Substitutions in an antibody Fv directed at a Citrus B3 domain protein

The target is a TF-B3 domain-containing protein from Citrus, and the sequence used may represent just one of its domains. The binder is an antibody Fv, with residues numbered sequentially along each chain.

Target sequence: MSSSRNLEEYSKVITASDAGDRLNVSSKRLDDGFFELPDGERPREVVAFDAKGELGPWILHLRIRPQGYRKPVISGDWLNFVREKNVQAGDTVVFFKEYYYDQATGREMPMRYKIGVKIEEIELFGKFHAVVR

Starting design: VH: QVQLVQSGAEVRKPGASVTVSCKTSGYTFTSYSIVWVRQAPGQGLEWMGVIKPKDGKTYFAQKFKGRVTLTRDTSTSTVFMELSSLRSDDTAIYYCAREGYYYGSSSGEGALGFWGQGTLVTVSS VL: DIVMTQSPLSLPVTPGEAASISCRSSQSSSDPYLRFNLDWYLQKPGQSPQLLIYLLSVRYTGVPHRFSGSGSGTEFTLKISRVEAEDVGVYYCMQSGGPFTFGQGTKVEIK

Backbone model:
């Protein structure tokens, strides 16, 4: 039985700049809490697990650039992910939030980010879900 | 900066109870669980239990069920560990430690990245 | 309950030597989440434990690159490529399923 609950998604179509440097992410997803900074840490480390379970995990770094707009960027192992998954400009990268409950104890375990590259989208129960490689 | 500061050393007789406090600072108290671990003299580390400060939910090692109580005070960002029916083999250093980020990713997922300084509890007749 | 077994329990080393510490879990988990939940801690003499490696192989902030972790299934390894004097202490593996289960420790000391 799967112990995963409350899966949320953020996807972005990758630009040439994203694939060659750092991933620019939507500030809206900071505002709605998909990405969040813990108190007292800068920049924030984000461990992203391979949604396919084959590679990674990748240690990403999330920070807010102070100049101009408050644009969040992801660096760290980002280019390693791009290389290992053969991400090209025009591909869509998807982040998932996965909540996990230990079956033996019922304890809610720490939430994990998973990451993948979208290959298609399916509709289940009135909602669209990314299928990733 | 994240800190976990524990209360001072305690001496007790067998059959008594002891409470050790763990005052936290430098982060949002309700976002991370607090784990309790002890270490008897010359021995290894032994997990006792964990408390989720957001809702106060607790989980304990089987060995300590019925004898250990974990509580928290969100107004002071403090966790309390009470061990009852003390025996001489409960003499140990007791540590609190912060479990990794609970509702988002950060360094230390499931990991114990920040530890208190330890509290020696001595149980002797 | 899960038992974590470390070997060796005592590891005298010469400075500059490589060191390797094994940790074995009594249970294998097919759950993809739980298979990554293996950490390594160092307790230097007179100090609280400190995190070295988490999620099998991820170095904690500030941990020197001479430390590396690996493993899968029930077998896990911490390697120190070149032991330094500051590396003495007791090393613990820990599996963090619902319970938190420590190995019995490996004492590393300079001979």
């Amino acid at each position: 039985m799967s112990s995963s609950r409350n899966l949320e998604e953020y996807s972005k179509v990758i630009t040439a700049s994203d694939a060659g440097d750092r991933l620019n992410v939507s500030s809206k997803r900071l505002d709605d809490g998909f990405f969040e900074l813990p108190d007292g840490e800068r920049p924030r480390e984000v461990v992203a697990f391979d949604a396919k379970g084959e590679l990674g995990p990748w240690i990403l770094h999330l920070r807010i650039r102070p100049q101009g707009y408050r644009k969040p960027v992801i660096s760290g192992d980002w280019l390693n992910f791009v290389r290992e998954k053969n991400v090209q400009a025009g591909d869509t990268v998807v982040f998932f939030k996965e909540y996990y409950y230990d079956q033996a104890t019922g304890r809610e375990m720490p939430m994990r980010y998973k990451i993948g590259v979208k290959i298609e989208e399916i509709e289940l129960f009135g909602k669209f879900h990314a299928v990733v490689r | 900066q994240v800190q976990l500061v524990q209360s001072g050393a305690e001496v007790r007789k067998p059959g008594a109870s002891v409470t050790v406090s763990c005052k936290t600072s430098g982060y949002t108290f309700t976002s991370y669980s607090i784990v309790w671990v002890r270490q008897a003299p010359g021995q290894g580390l032994e997990w006792m239990g964990v408390i989720k400060p957001k809702d106060g939910k607790t989980y304990f090692a089987q060995k300590f069920k019925g004898r250990v109580t974990l509580t928290r005070d969100t107004s002071t960002s403090t966790v309390f560990m009470e061990l009852s029916s003390l025996r001489s083999d409960d003499t140990a250093i007791y540590y609190c430690a912060r479990e990794g980020y609970y509702y988002g990713s950060s360094s230390g997922e499931g990991a114990l990245g920040f530890w208190g300084q330890g509290t020696l509890v001595t149980v002797s007749s | 309950d899960i038992v974590m077994t470390q070997s060796p329990l005592s590891l005298p080393v010469t400075p500059g030597e490589a060191a390797s510490i094994s940790c074995r879990s009594s249970q294998s988990s097919s759950d993809p989440y739980l298979r990554f939940n293996l950490d390594w801690y160092l307790q230097k003499p007179g100090q609280s434990p400190q995190l070295l490696i988490y999620l099998l192989s991820v170095r904690y902030t500030g941990v020197p690159h001479r430390f590396s972790g690996s493993g899968s299934g029930t077998e896990f390894t911490l390697k120190i490529s070149r032991v330094e004097a500051e590396d003495v202490g007791v090393y613990y593996c820990m599996q963090s399923g619902g319970p938190f289960t420590f190995g019995q420790g490996t004492k590393v000391e300079i001979k």

The site combines strand residues of the target, including E45, V47, F49, Y100 and R112, with neighbouring loops, one of which runs from D102 to M111. All structures and binding effects described here come from calculation, and none has been measured. Each step is compared with the parent sequence, the best design up to that point.

1. Heavy-chain V50A+Y102P is predicted to destabilize the complex severely. In the parent sequence, V50 in CDR-H2 grazes target R107, and Y102 in CDR-H3 lies at the edge of target P110 and M111. The variant has no reliable pose. Such light contacts hardly explain the loss; proline may distort the loop, or alanine may leave a cavity, but the two are not tested separately.

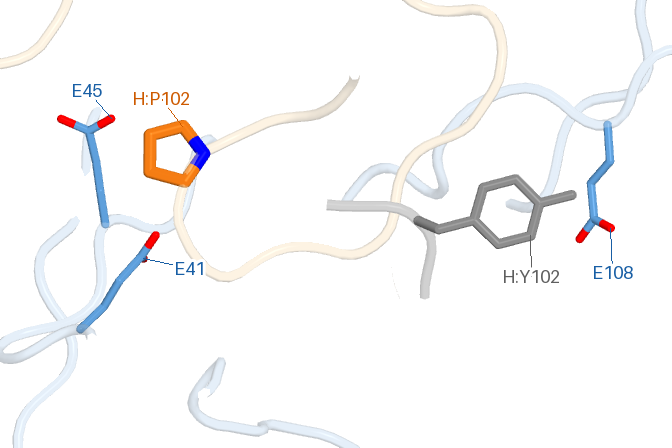
Heavy-chain Y102P laid onto the parent pose near target E41, E45 and E108, with the old side chain gray, the new one orange and target residues blue. These views use one predicted model apiece and draw its polar contacts as dashes; the description keeps to bonds found in a majority of the models.

2. Light-chain Y33L+F36Y, both in CDR-L1, is strongly disfavored by the calculation. Y33 rests against target Y100, M109 and R112 and hydrogen-bonds to the backbone of target P110, while F36 lies against target F49. Leucine lacks the ring and hydroxyl of the first, and tyrosine adds a polar group to the second. Either could be responsible, and the variant cannot be placed with confidence.

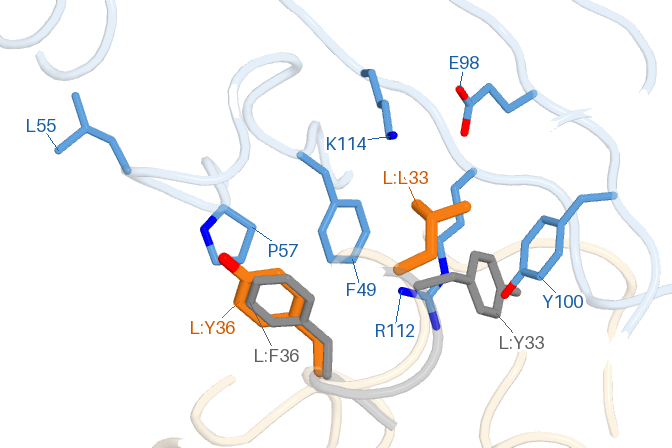
Light-chain Y33L+F36Y, with target F49, Y100 and R112 among the residues drawn.

3. With heavy-chain G108A, the modelled interaction gets weaker. Neither residue makes steady contact with the target. Elsewhere in CDR-H3, however, Y101 loses its hydrogen bond and packing with target E36, while Y103 settles against target M111. The effect seems indirect: glycine may permit a loop conformation that alanine resists.

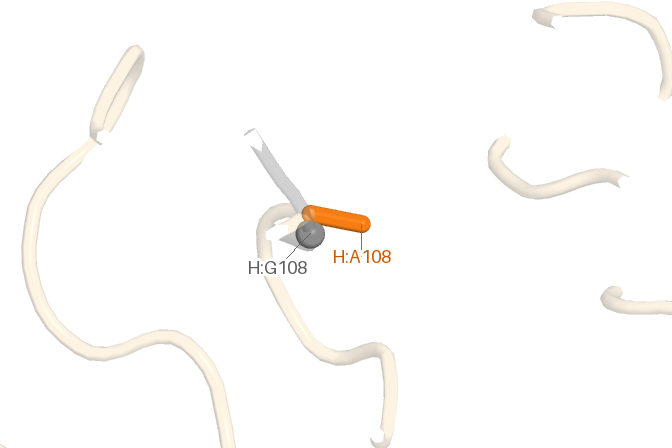
Heavy-chain G108A, with no target residue close enough to be drawn.

4. Heavy-chain Y59H + light-chain D31F makes the modelled interaction much weaker. In the parent sequence, heavy-chain Y59 lies against target R107, and light-chain D31 touches and hydrogen-bonds to target Y100. Histidine offers a smaller ring, and phenylalanine cannot make that hydrogen bond. No dependable pose emerges, and the loss cannot be divided between the substitutions.

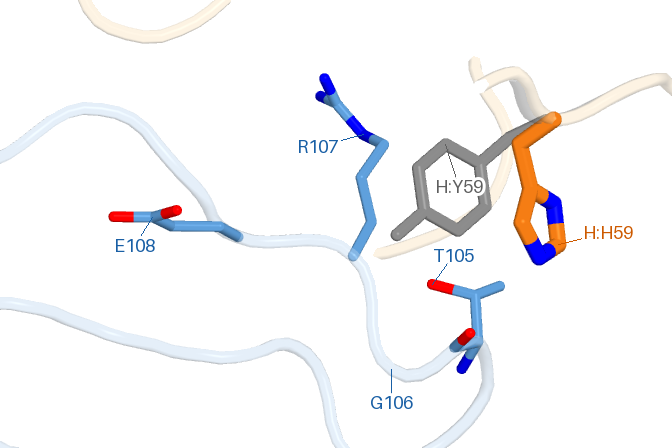
Heavy-chain Y59H laid onto the parent pose beside target T105, G106, R107 and E108.

5. Heavy-chain Y59Q is predicted to destabilize the complex greatly, leaving its arrangement uncertain. This time the CDR-H2 position changes alone. An aromatic ring provides a broad surface for an arginine such as target R107, and the flexible amide side chain of glutamine is probably a poor replacement for it.

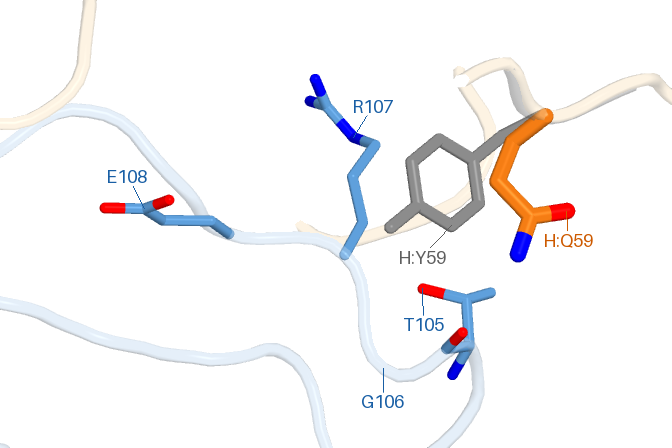
Heavy-chain Y59Q laid onto the parent pose near target G106, R107 and E108.

6. For heavy-chain K52H, the calculation is strongly unfavorable. This CDR-H2 lysine forms a salt bridge with target E108, whereas the variant yields no trustworthy pose. Histidine is shorter and mostly uncharged at neutral pH, which suggests that the acidic side chain needs a partner with both reach and positive charge.

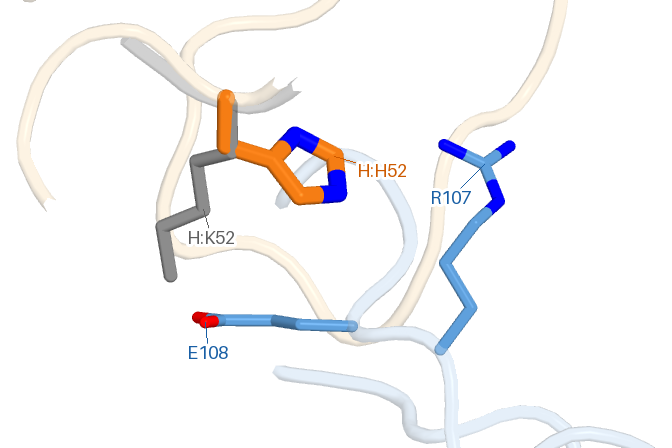
Heavy-chain K52H laid onto the parent pose next to target R107 and E108.

7. Light-chain R35S weakens the modelled interaction sharply. From CDR-L1, the arginine hydrogen-bonds to the backbone of target G53. Serine can also donate a hydrogen bond but is probably too short to span the gap. This remains an inference, since the variant's position on the target is unresolved.

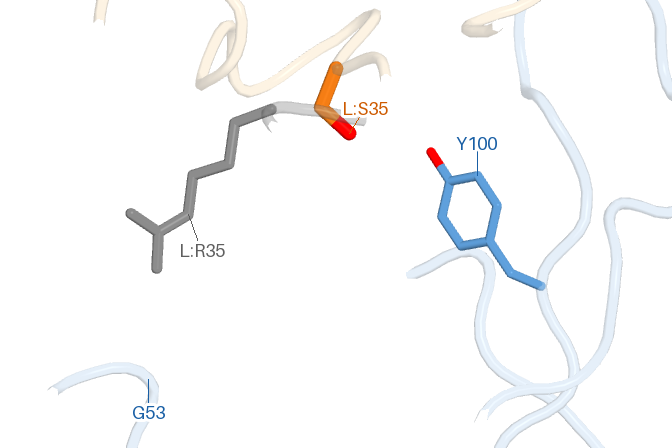
Light-chain R35S laid onto the parent pose, with target G53 and Y100.

8. Heavy-chain Y103R is predicted to stabilize the complex, and the variant becomes the parent sequence. The CDR-H3 tyrosine only brushes target M111. In a shifted pose, the arginine lies against target R42 and makes a backbone-to-backbone hydrogen bond with target E45. Arginines can stack despite their like charges, which may make this pairing tolerable.

The shift also gives heavy-chain K57 a salt bridge with target E108 and heavy-chain Y59 a hydrogen bond to that residue's backbone, although heavy-chain D55 comes close to the same negative charge. Heavy-chain Y101 leaves target E36, and light-chain D31 loses its hydrogen bond to target Y100. The benefit plausibly comes from the rearrangement as a whole.

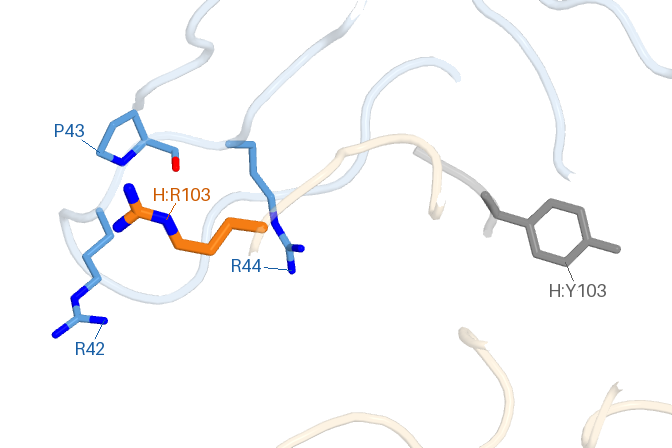
Heavy-chain Y103R near target R42, P43 and R44, with the old binder laid onto the new pose.

9. Light-chain F36V+Y54F is heavily disfavored by the calculation. F36 now covers target F49, G56 and P57, whereas valine scarcely reaches F49. Framework Y54 hydrogen-bonds to target E45, and phenylalanine, without the hydroxyl, keeps no steady contact. The salt bridge from heavy-chain K57 to target E108 also disappears, and light-chain L55 trades target V47 for P57. Lost hydrophobic burial and the lost hydrogen bond may both contribute.

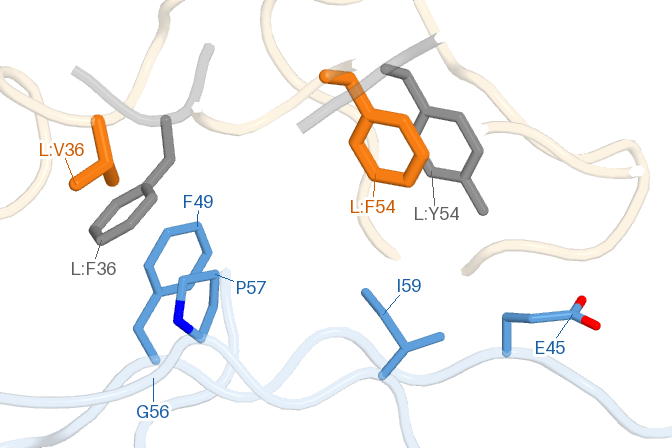
Light-chain F36V+Y54F among target E45, F49, G56, P57 and I59.

10. With heavy-chain V50Y+Y59W, the modelled interaction becomes far weaker. Both parent residues press against target R107, and Y59 also contacts target G106 and the backbone of E108. Enlarging both may crowd this loop, and tryptophan lacks the tyrosine hydroxyl. With no credible pose for the variant, neither explanation can be confirmed.

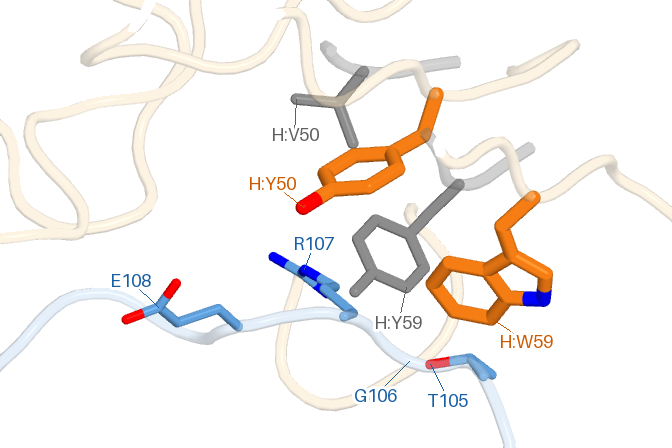
Heavy-chain V50Y+Y59W beside target T105, G106, R107 and E108.

11. Heavy-chain Y102N+E109Q, both in CDR-H3, is favored by the calculation and is carried forward into the parent sequence. Y102 only skims target R42 and E45, and asparagine has no steady contact. Glutamine at 109 retains the glutamate's hydrogen bond to target Y100 and its packing on target M109, but not that on P110. These contacts do not explain the gain. Removing a charge from a partly nonpolar patch could help, as could shedding a little-used ring, but neither substitution is isolated.

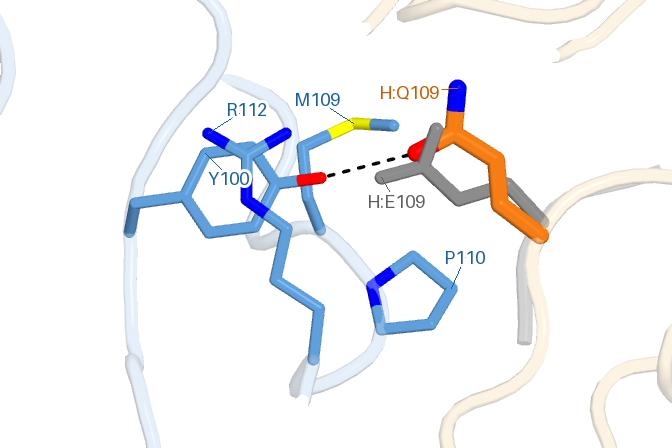
Heavy-chain E109Q with target Y100, M109, P110 and R112.

12. Heavy-chain Q109E + light-chain Y33I is expected to destabilize the complex substantially. The restored glutamate touches target P110 but loses Y100 and M109. In the current pose, light-chain Y33 lies against target F49, G53, R112 and K114 and hydrogen-bonds to the backbone of D50 and A51; isoleucine keeps only the packing on F49 and R112. Heavy-chain G104, S106 and S107 also lose contacts with target R44, E36 and M111, respectively. Because both chains change, the result is not a clean test of the reversion.

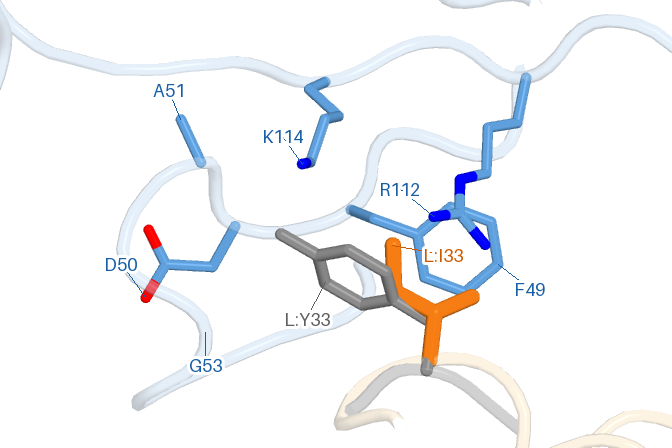
Light-chain Y33I with target F49, D50, A51, G53, R112 and K114.

13. After heavy-chain Q109D, the modelled interaction is much weaker. Glutamine's hydrogen bond to target Y100 and packing on target M109 give way to glancing contacts with P110 and R112, and heavy-chain G104 loses its backbone hydrogen bond to target R44. Aspartate is both shorter and charged. Since glutamate can reach target Y100 before step 11, length is likely to be at least part of the problem.

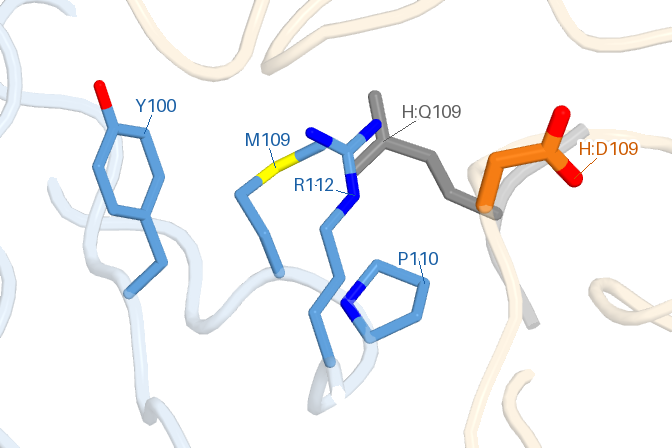
Heavy-chain Q109D near target Y100, M109, P110 and R112.

14. Light-chain G98Y is strongly disfavored in the calculation, which finds no convincing pose. This CDR-L3 glycine hydrogen-bonds to target R107 through its backbone. Tyrosine has the same backbone groups, so the likelier difficulty is that its bulk obstructs the target loop or alters the conformation that presents them.

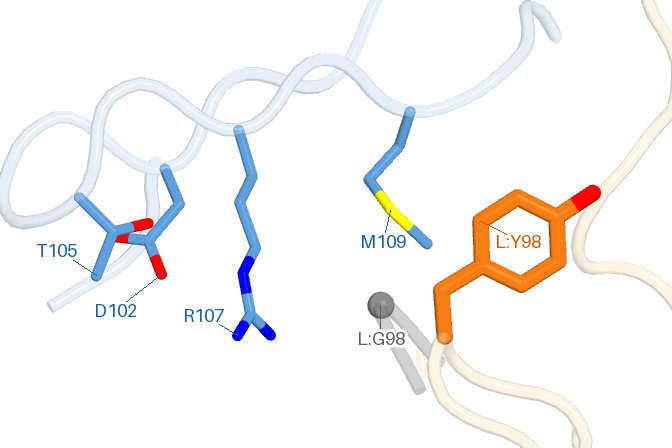
Light-chain G98Y with target D102, T105, R107 and M109.

15. Heavy-chain Y101M is predicted to make the complex less stable. The CDR-H3 tyrosine now rests on target V47, whereas methionine makes only marginal contact with target E45. Heavy-chain N102 gains a hydrogen bond to the backbone of target E45, but heavy-chain G104 and S107 lose their contacts with target R44 and M111. The rigid ring may both cover the valine and brace the loop.

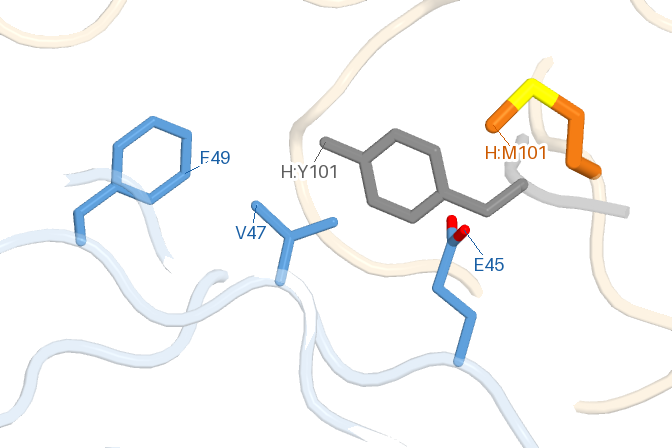
Heavy-chain Y101M beside target E45, V47 and F49.

16. Heavy-chain R103H + light-chain Y54R weakens the modelled interaction. Histidine keeps none of the arginine's contacts with target R42 and E45, while light-chain R54 turns a hydrogen bond with target E45 into a salt bridge. The pose shifts, separating heavy-chain Y101 from target V47 and heavy-chain G104 from target R44. Neither the new salt bridge nor relief of the like-charge pairs, including heavy-chain D55 with target E108, appears sufficient to compensate.

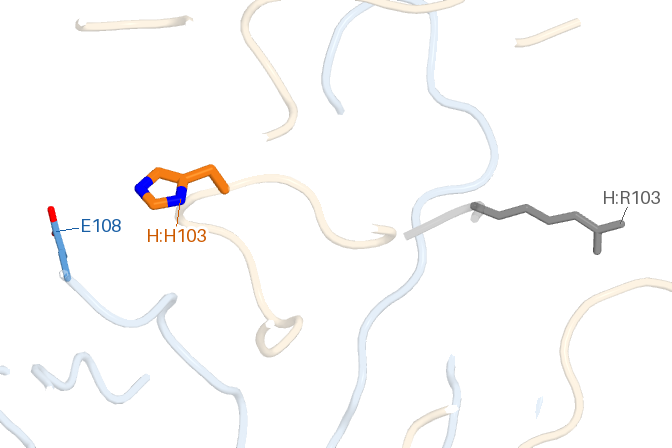
Heavy-chain R103H with target E108, the old binder being laid onto the new pose.

17. Heavy-chain S105P is disfavored by the calculation. The CDR-H3 serine touches target E36 and shares a backbone-to-backbone hydrogen bond with target E45; proline merely grazes target R42 and R44. Heavy-chain Y101, G104 and S107 also lose contacts with target V47, R44 and M111. Proline has no backbone amide hydrogen and restricts the chain, so it probably disrupts the loop's pairing with this strand.

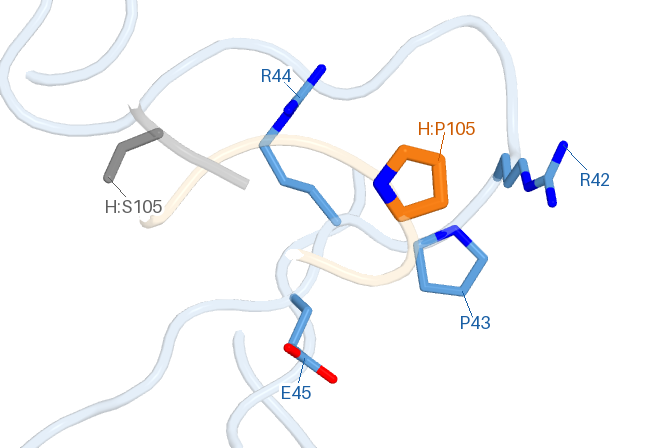
Heavy-chain S105P near target R42, P43, R44 and E45, with the old binder laid onto the new pose.

The best design overall is that of step 11, carrying heavy-chain Y102N+Y103R+E109Q and an unchanged light chain. Its interface is modelled with confidence, and its predicted interaction is far stronger than that of the starting design.

Final design: VH: QVQLVQSGAEVRKPGASVTVSCKTSGYTFTSYSIVWVRQAPGQGLEWMGVIKPKDGKTYFAQKFKGRVTLTRDTSTSTVFMELSSLRSDDTAIYYCAREGYNRGSSSGQGALGFWGQGTLVTVSS VL: DIVMTQSPLSLPVTPGEAASISCRSSQSSSDPYLRFNLDWYLQKPGQSPQLLIYLLSVRYTGVPHRFSGSGSGTEFTLKISRVEAEDVGVYYCMQSGGPFTFGQGTKVEIK

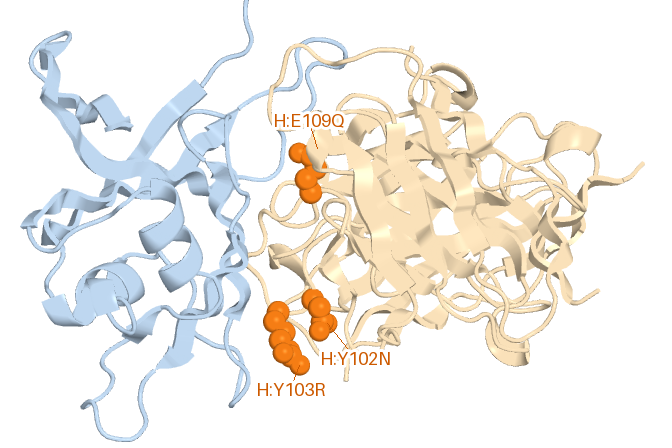
The whole final complex, with the target pale blue, the binder pale orange and the side chains that differ from the start shown as orange spheres.

The predictions favor a binder that closely surrounds target R107 and E108. The arginine is held by heavy-chain V50, the ring of Y59 and the charge of E99, together with light-chain F100 and the backbones of G97 and G98. The glutamate pairs with long, positive side chains at heavy-chain 52 and 57. Around target V47 and F49, the preferred surface is aromatic or hydrophobic: heavy-chain Y101 and light-chain Y33, F36 and L55. Light-chain R35 reaches the backbone of target G53, and light-chain Y54 offers a hydroxyl to target E45, although the evidence for light-chain 33, 36 and 54 comes only from paired substitutions.

In CDR-H3, the calculations favor arginine at 103, a backbone free to hydrogen-bond with target R44 and E45, glycine at 108, and glutamine at 109 facing target Y100 and M109, in combination with asparagine at 102. They argue against proline at heavy-chain 105, aspartate at heavy-chain 109, added bulk around target R107, and replacing the contacting aromatic rings or shortening heavy-chain K52 and light-chain R35.